A binder at this site on a bacterial HTH cro/C1-type domain-containing protein had to cover a largely polar stretch of helix and loop, where arginines, a glutamine and small hydroxyl side chains sat alongside a tyrosine and a few nonpolar groups. Covering polar groups strips away their water, a cost that new interactions must repay.

Target sequence: MAKRPPILNRVKALREAHDGMSQAALAKEIGVTRQTVIAIEQGRYSPSLESAFRIARVFGVSLDDVFQWDETAES

Starting minibinder, 76 residues: PSFEERLTEIFESAGVKDPEEYARSIVDAVEAGKSQDEVNDVVMDLIEENPLFGIEDMDAFLNALFELTESEMENQ

Computed backbone of the complex, before any changes:
């Protein structure tokens, strides 16, 4: 994509609320590299649908609790 | 195969035009002594600048790039 997608995420917040889970630990749980988790948290990379659901399953929340449309990106 | 050759193969398998150019950009960052975080930024800048249509498994593609760059830099 030429621009970052207009999608916000709460991965960092959810991870920290999940007993202080590290980026490396989350990466291990969902089968990606730590650097990929970092890129996801930065909003620079949108994971596959499968990985997005795996993240939600780790935290026991819905997909919409993890990733939200950025309503401010329409300007 | 060399670090540059392995990078080129990853970009070539992804179907990008001029995979050597992408590989060279990453190699240049590593050879310049940039930190892991700085090299990761170069990787993401390249992807953001050049939409990679047709990649069936972006997670695998990105993971392969990060695994390779991390491994190379650990062998410094």
């Amino acid at each position: 994509m030429a621009k970052r997608p207009p999608i916000l995420n709460r991965v960092k917040a959810l991870r920290e609320a999940h007993d202080g889970m590290s980026q490396a630990a989350l990466a291990k749980e969902i089968g990606v590299t730590r650097q990929t988790v970092i890129a996801i948290e930065q909003g620079r990379y949108s994971p596959s649908l499968e990985s997005a659901f795996r993240i939600a399953r780790v935290f026991g929340v819905s997909l919409d609790d993890v990733f939200q449309w950025d309503e401010t990106a329409e300007s | 195969p060399s670090f540059e050759e392995r990078l080129t193969e990853i970009f070539e398998s992804a179907g990008v035009k001029d995979p050597e150019e992408y590989a060279r950009s990453i190699v240049d960052a590593v050879e310049a002594g940039k930190s892991q975080d700085e090299v990761n930024d170069v990787v993401m800048d390249l992807i953001e600048e050049n939409p990679l249509f047709g990649i069936e498994d972006m997670d695998a593609f990105l993971n392969a790039l990060f695994e390779l760059t991390e491994s190379e830099m650990e062998n410094q």

All structures and effects on binding were computed, and none was measured.

At the start, the binder's helix 3 faced target Arg44 with Asp41, Met44, Asp45 and Glu48, the last also reaching target Arg4. Helix 4 ran across the target from Tyr45 and two nearby serines to Thr33, Gln35 and Thr36.

In round 1, scoring Q36Y/D45E suggested poorer binding than the start. On helix 3, binder Asp45 had formed a salt bridge with target Arg44, which the longer glutamate only grazed, while Tyr36 found no steady partner. Binder Met58 and Asp59 also lost backbone hydrogen bonds to target Tyr45. Keeping the charge had not kept the geometry.

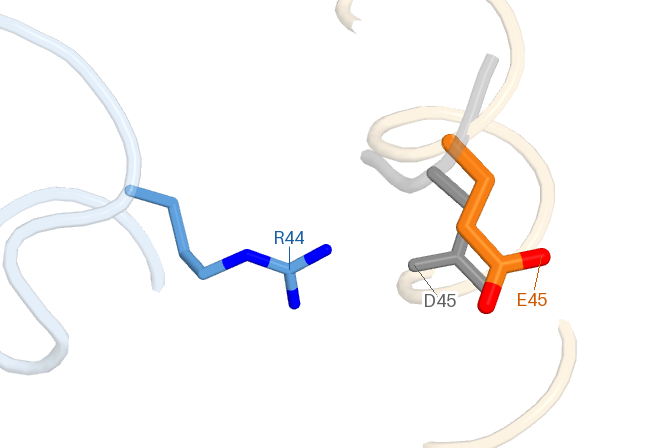
D45E beside target Arg44, with the old side chain gray, the new one orange and the target blue. Only one of the repeated predictions is pictured each time, with dashes for its possible hydrogen bonds; the text counts only contacts that most of the models share.

In round 2, Q36E/P51N raised predicted binding and became the running best. Binder Gln36 had only brushed target Gln35, whereas Glu36 hydrogen-bonded to it and formed a salt bridge with target Arg34, a plausible source of the gain. Binder Asn51, in a loop, made no lasting contact. Nearby Phe53 settled against target Tyr45, although binder Met58 and Asp59 gave up some contacts.

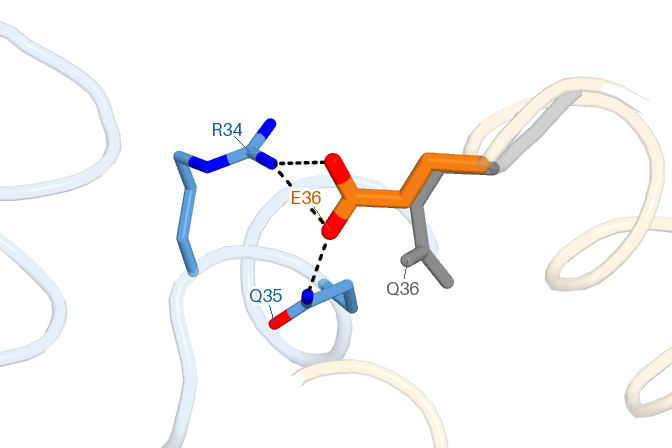
Q36E with target Arg34 and Gln35.

In the model, round 3's D41P/L62I/F66L appeared to leave the binder far worse at binding. Binder Asp41 had paired with target Arg44, Leu62 had rested on target Tyr45, and Phe66 had covered target Thr33, Gln35 and Thr36. The variant could not be placed reliably, so its contacts were unknown. Proline may have disrupted helix 3, but the changes could not be separated.

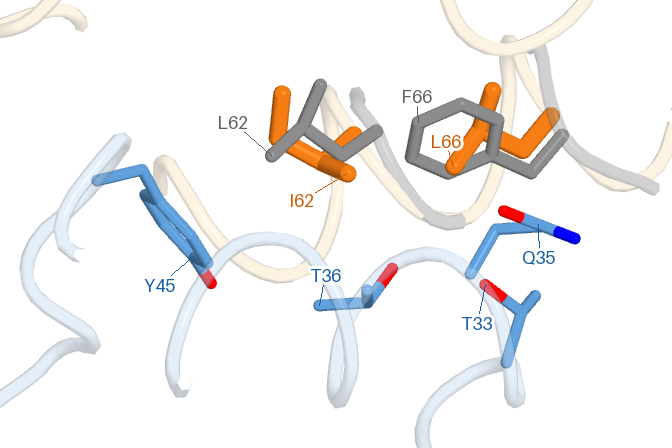
F66L and L62I with target Thr33, Gln35, Thr36 and Tyr45.

What D45E/F66Y/E70L did in round 4 was sharply reduce predicted binding. Binder Glu45 again failed to hold target Arg44, and Glu48 lost its bridge to target Arg4. On helix 4, Tyr66 kept target Thr33 and Gln35 but lost Thr36, perhaps because its hydroxyl displaced the ring. New packing of binder Leu70 against target Gln35 did not compensate.

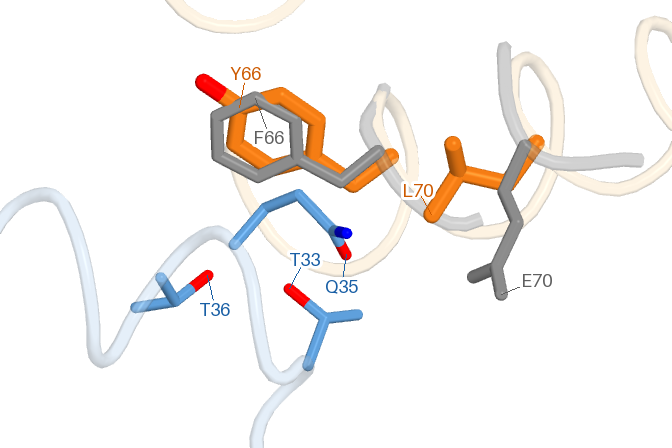
F66Y and E70L with target Thr33, Gln35 and Thr36.

Scoring D41S/D45E in round 5 suggested poorer binding. Both binder aspartates had formed salt bridges with target Arg44; now Ser41 offered a neutral hydrogen bond and Glu45 hardly met it. The bridge from binder Glu48 to target Arg4 also went, so weaker charge pairing was the likely cost.

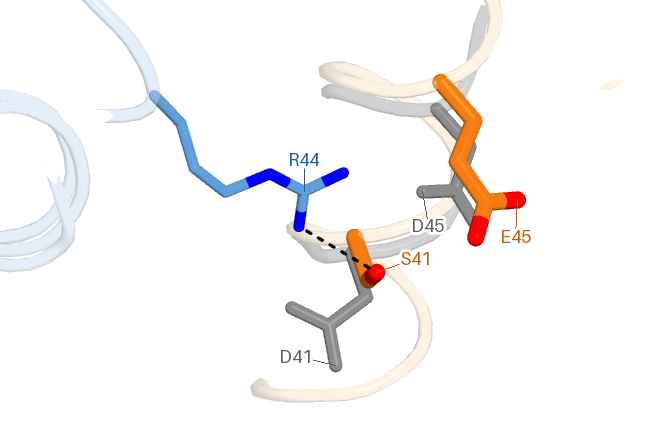
D41S and D45E around target Arg44.

In round 6, D59E alone raised computed binding and was carried forward. On helix 4, Asp59 had hydrogen-bonded to target Tyr45, Ser48 and Ser51. Glu59 kept those side-chain bonds and, while giving up a backbone bond to Tyr45, reached the target's Ser48 backbone and Val32. The extra methylene probably seated the carboxylate better while adding nonpolar contact.

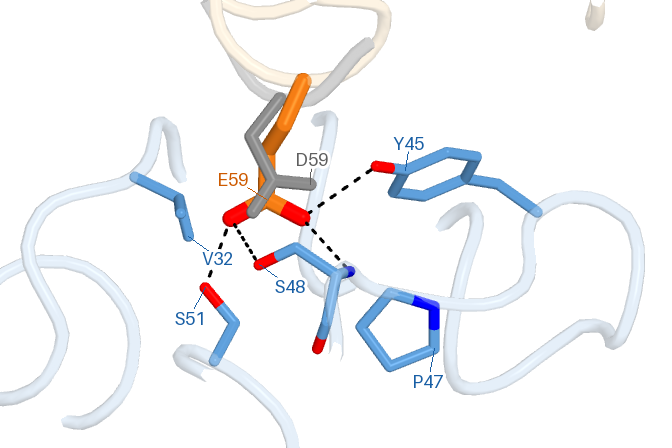
D59E among target Val32, Tyr45, Pro47, Ser48 and Ser51.

Round 7's D45N/F53H appeared to leave the modelled binder worse at binding. Binder Asn45 replaced the salt bridge to target Arg44 with a hydrogen bond. In the binder's loop, Phe53 had lain against target Tyr45, but the smaller, more polar histidine left it and merely skimmed Arg44. Either loss could have mattered.

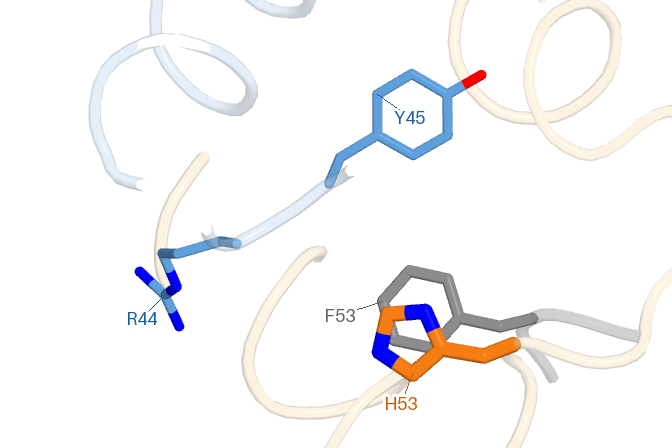
F53H with target Arg44 and Tyr45.

What E56A did in round 8, basically, was leave predicted binding as it was. Neither side chain at this binder loop position held on to the target, and the change was not kept.

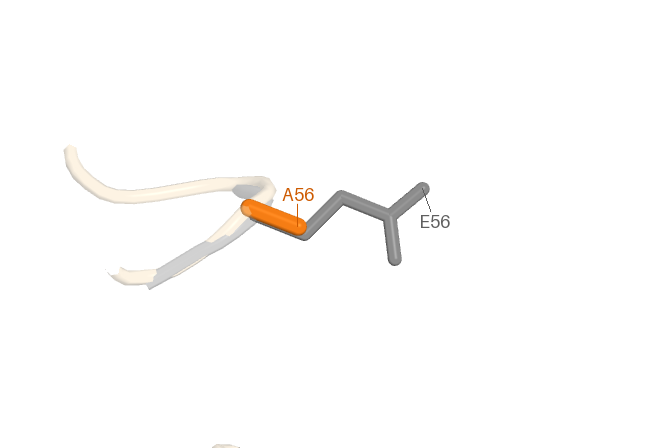
E56A, with no target residue close enough to draw.

Scoring S13E/F53H in round 9 pointed to poorer binding. Position 13, on binder helix 1, had no steady target contact before or after, while His53 again abandoned target Tyr45. This strengthened the inference that the phenyl ring's packing was useful.

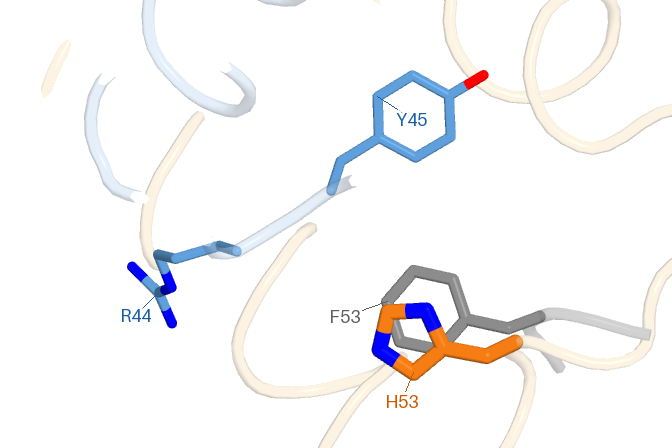
F53H near target Arg44 and Tyr45.

In round 10, E21K/E56A kept computed binding steady, and the running best stood. Neither binder position engaged the target, which probably explained why even a charge reversal on helix 2 went unnoticed.

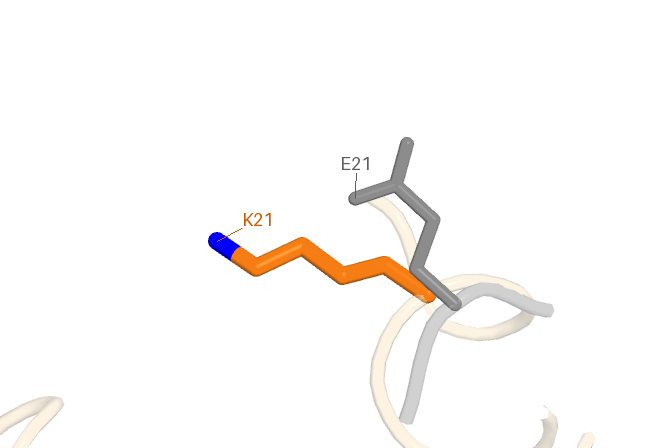
E21K, with no target residue near enough to show.

In round 11, A14G/N40G/D45N appeared to leave the modelled binder better at binding, and all three changes joined the running best. Binder Gly14 made no steady contact, Gly40 largely gave up the asparagine's packing against target Gln35, and Asn45 again traded a salt bridge for a hydrogen bond to target Arg44. Meanwhile binder Asp37 gained a salt bridge to target Arg34 and took over from binder Glu36 in hydrogen-bonding to Gln35. Removing the side chain at 40 may have let this end of helix 3 settle differently, though no change was tested alone.

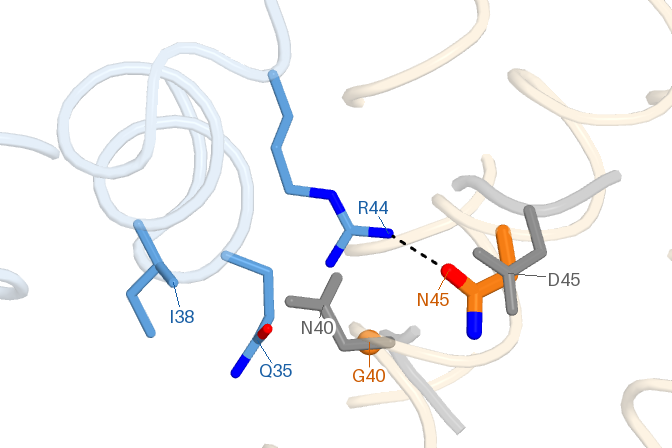
D45N and N40G with target Gln35, Ile38 and Arg44.

What F66I did in round 12 was greatly reduce predicted binding. Binder Ile66 still touched target Thr33 and Gln35 but no longer Thr36. Elsewhere, binder Glu36 lost its bridge to target Arg34, and Asp37 and Glu59 lost hydrogen bonds to target Gln35 and Tyr45, respectively. Such scattered losses from one change suggested that the flat ring helped seat both helices.

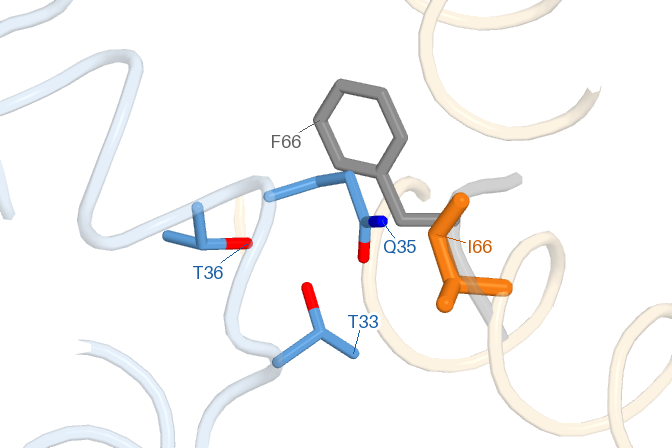
F66I with target Thr33, Gln35 and Thr36.

Scoring F53W/L62M in round 13 suggested essentially unchanged binding, and the pair was not kept. Both new binder side chains leaned on target Tyr45 as the old ones had, so this patch seemed to accept other large nonpolar groups.

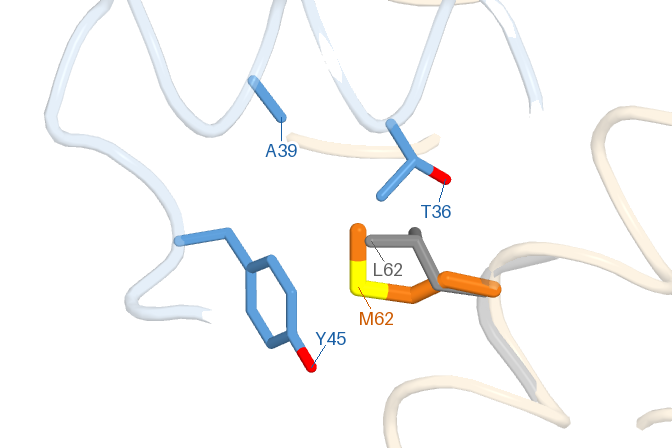
L62M with target Thr36, Ala39 and Tyr45.

In round 14, F53G/E59D/F66Q lowered predicted binding steeply. The changes removed the binder's ring beside target Tyr45, undid round 6, and put a polar amide in place of the ring over the target's threonines. No trustworthy arrangement of the complex emerged, so contacts could not apportion the loss.

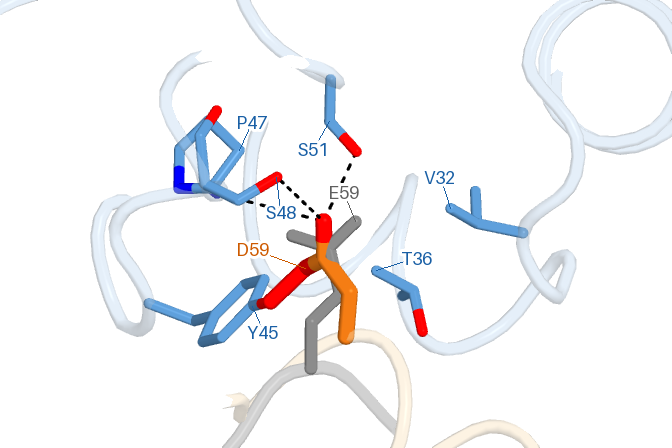
E59D with target Val32, Thr36, Tyr45, Pro47, Ser48 and Ser51.

In the model, round 15's E48D/E49H/L62I appeared to leave the binder worse at binding. On helix 3, Glu48 had bridged target Arg4 and Arg44, and Asp48 held neither. Binder position 49 stayed out of contact and Ile62 still met target Tyr45, though binder Asn63 lost its packing against target Thr33. The shortened acid seemed the likeliest cause.

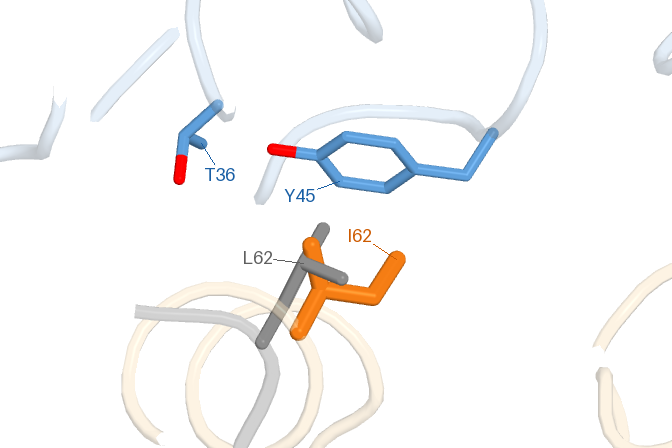
L62I with target Thr36 and Tyr45.

What E36D/E48R did in round 16 was reduce expected binding. Binder Asp36 kept the salt bridge to target Arg34 and added a backbone hydrogen bond to Gln35. Suspicion therefore fell on binder Arg48, which lost the bridges to target Arg4 and Arg44 and brought positive charge toward them.

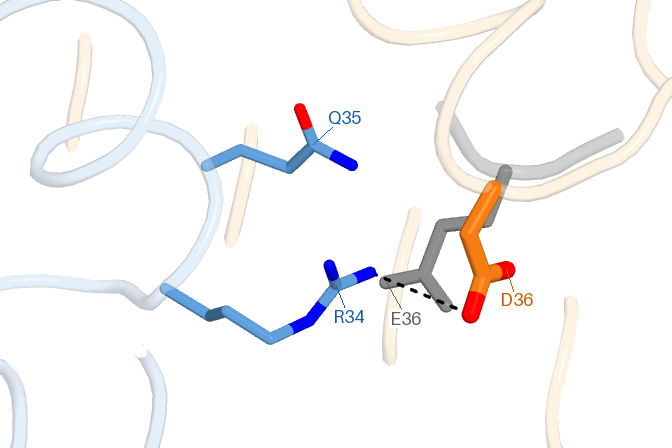
E36D with target Arg34 and Gln35.

Scoring D41G/N51I in round 17 suggested much poorer binding. Binder Gly41 had no carboxylate to pair with target Arg44 and, next to Gly40, may have loosened helix 3. In the binder's loop, Asn51 had only grazed target Ala2 and Ile51 held nothing, but Phe53 came away from target Tyr45, so either change could have contributed.

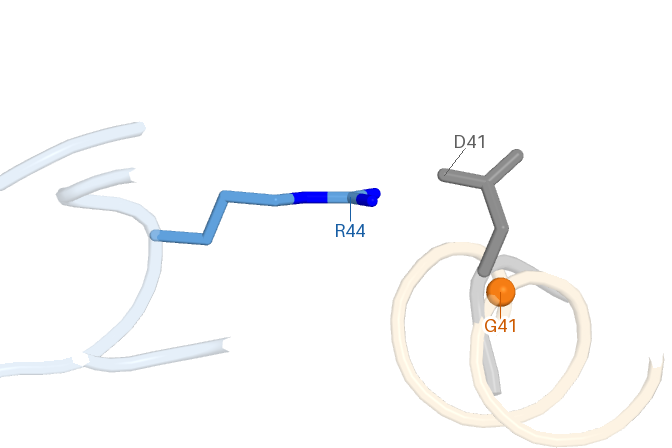
D41G beside target Arg44.

In round 18, E48N/E59D/N63F lowered computed binding by a wide margin. Neutral Asn48 lost the binder's bridges from that position to target Arg4 and Arg44, while Asp59 retained its hydrogen-bond partners. On helix 4, Asn63 had hydrogen-bonded to the target's Thr33 backbone and Thr36; phenylalanine lay against target Gly31, Val32 and Thr33 but could make neither bond. Binder Phe66 also slipped off Thr36. The losses probably compounded.

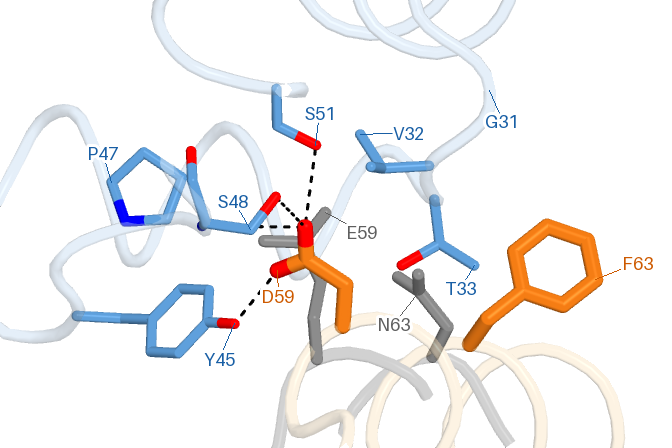
E59D and N63F with target Gly31, Val32, Thr33, Tyr45, Ser48 and Ser51.

The best design overall came from round 11 and carried A14G/Q36E/N40G/D45N/P51N/D59E. It was predicted to bind far better than the start, with a confidently modelled interface.

Final sequence: PSFEERLTEIFESGGVKDPEEYARSIVDAVEAGKSEDEVGDVVMNLIEENNLFGIEDMEAFLNALFELTESEMENQ

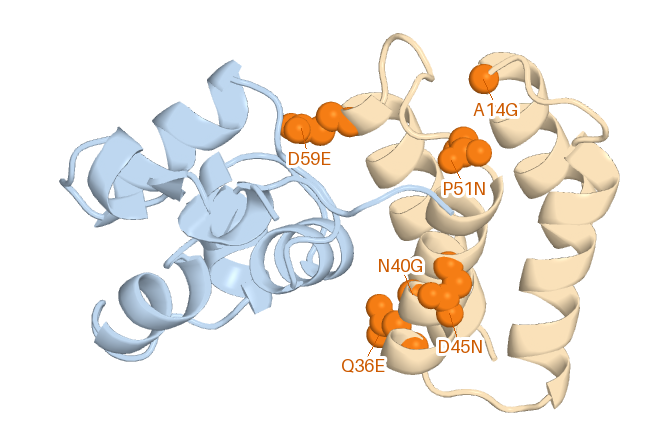
The final complex, with the target pale blue, the binder pale orange and side chains that differ from the start as orange spheres.

The predictions favored an acidic helix 3 facing the target's arginines: binder Glu36 and Asp37 at Arg34, Asp41 at Arg44, and the long Glu48 between Arg4 and Arg44. Binder Met44 supplied packing against target Ala39 and Arg44, and a neutral Asn45 sufficed in the company of Gly14 and Gly40. Around target Tyr45 they favored large nonpolar side chains, namely binder Phe53, Met58 and Leu62. On helix 4 they favored Glu59 reaching the target's serines, the Asn63 amide bonding to its threonines, and Phe66 lying across target Thr33, Gln35 and Thr36.

The clearest thing to avoid was replacing binder Phe66, since every design that did so was predicted to bind far worse. On the less direct evidence of combined changes, the predictions also disfavored losing the binder's Asp41, Glu48 or Asn63, or placing glutamate at 45 or histidine at 53. Changes confined to positions away from the target made little predicted difference.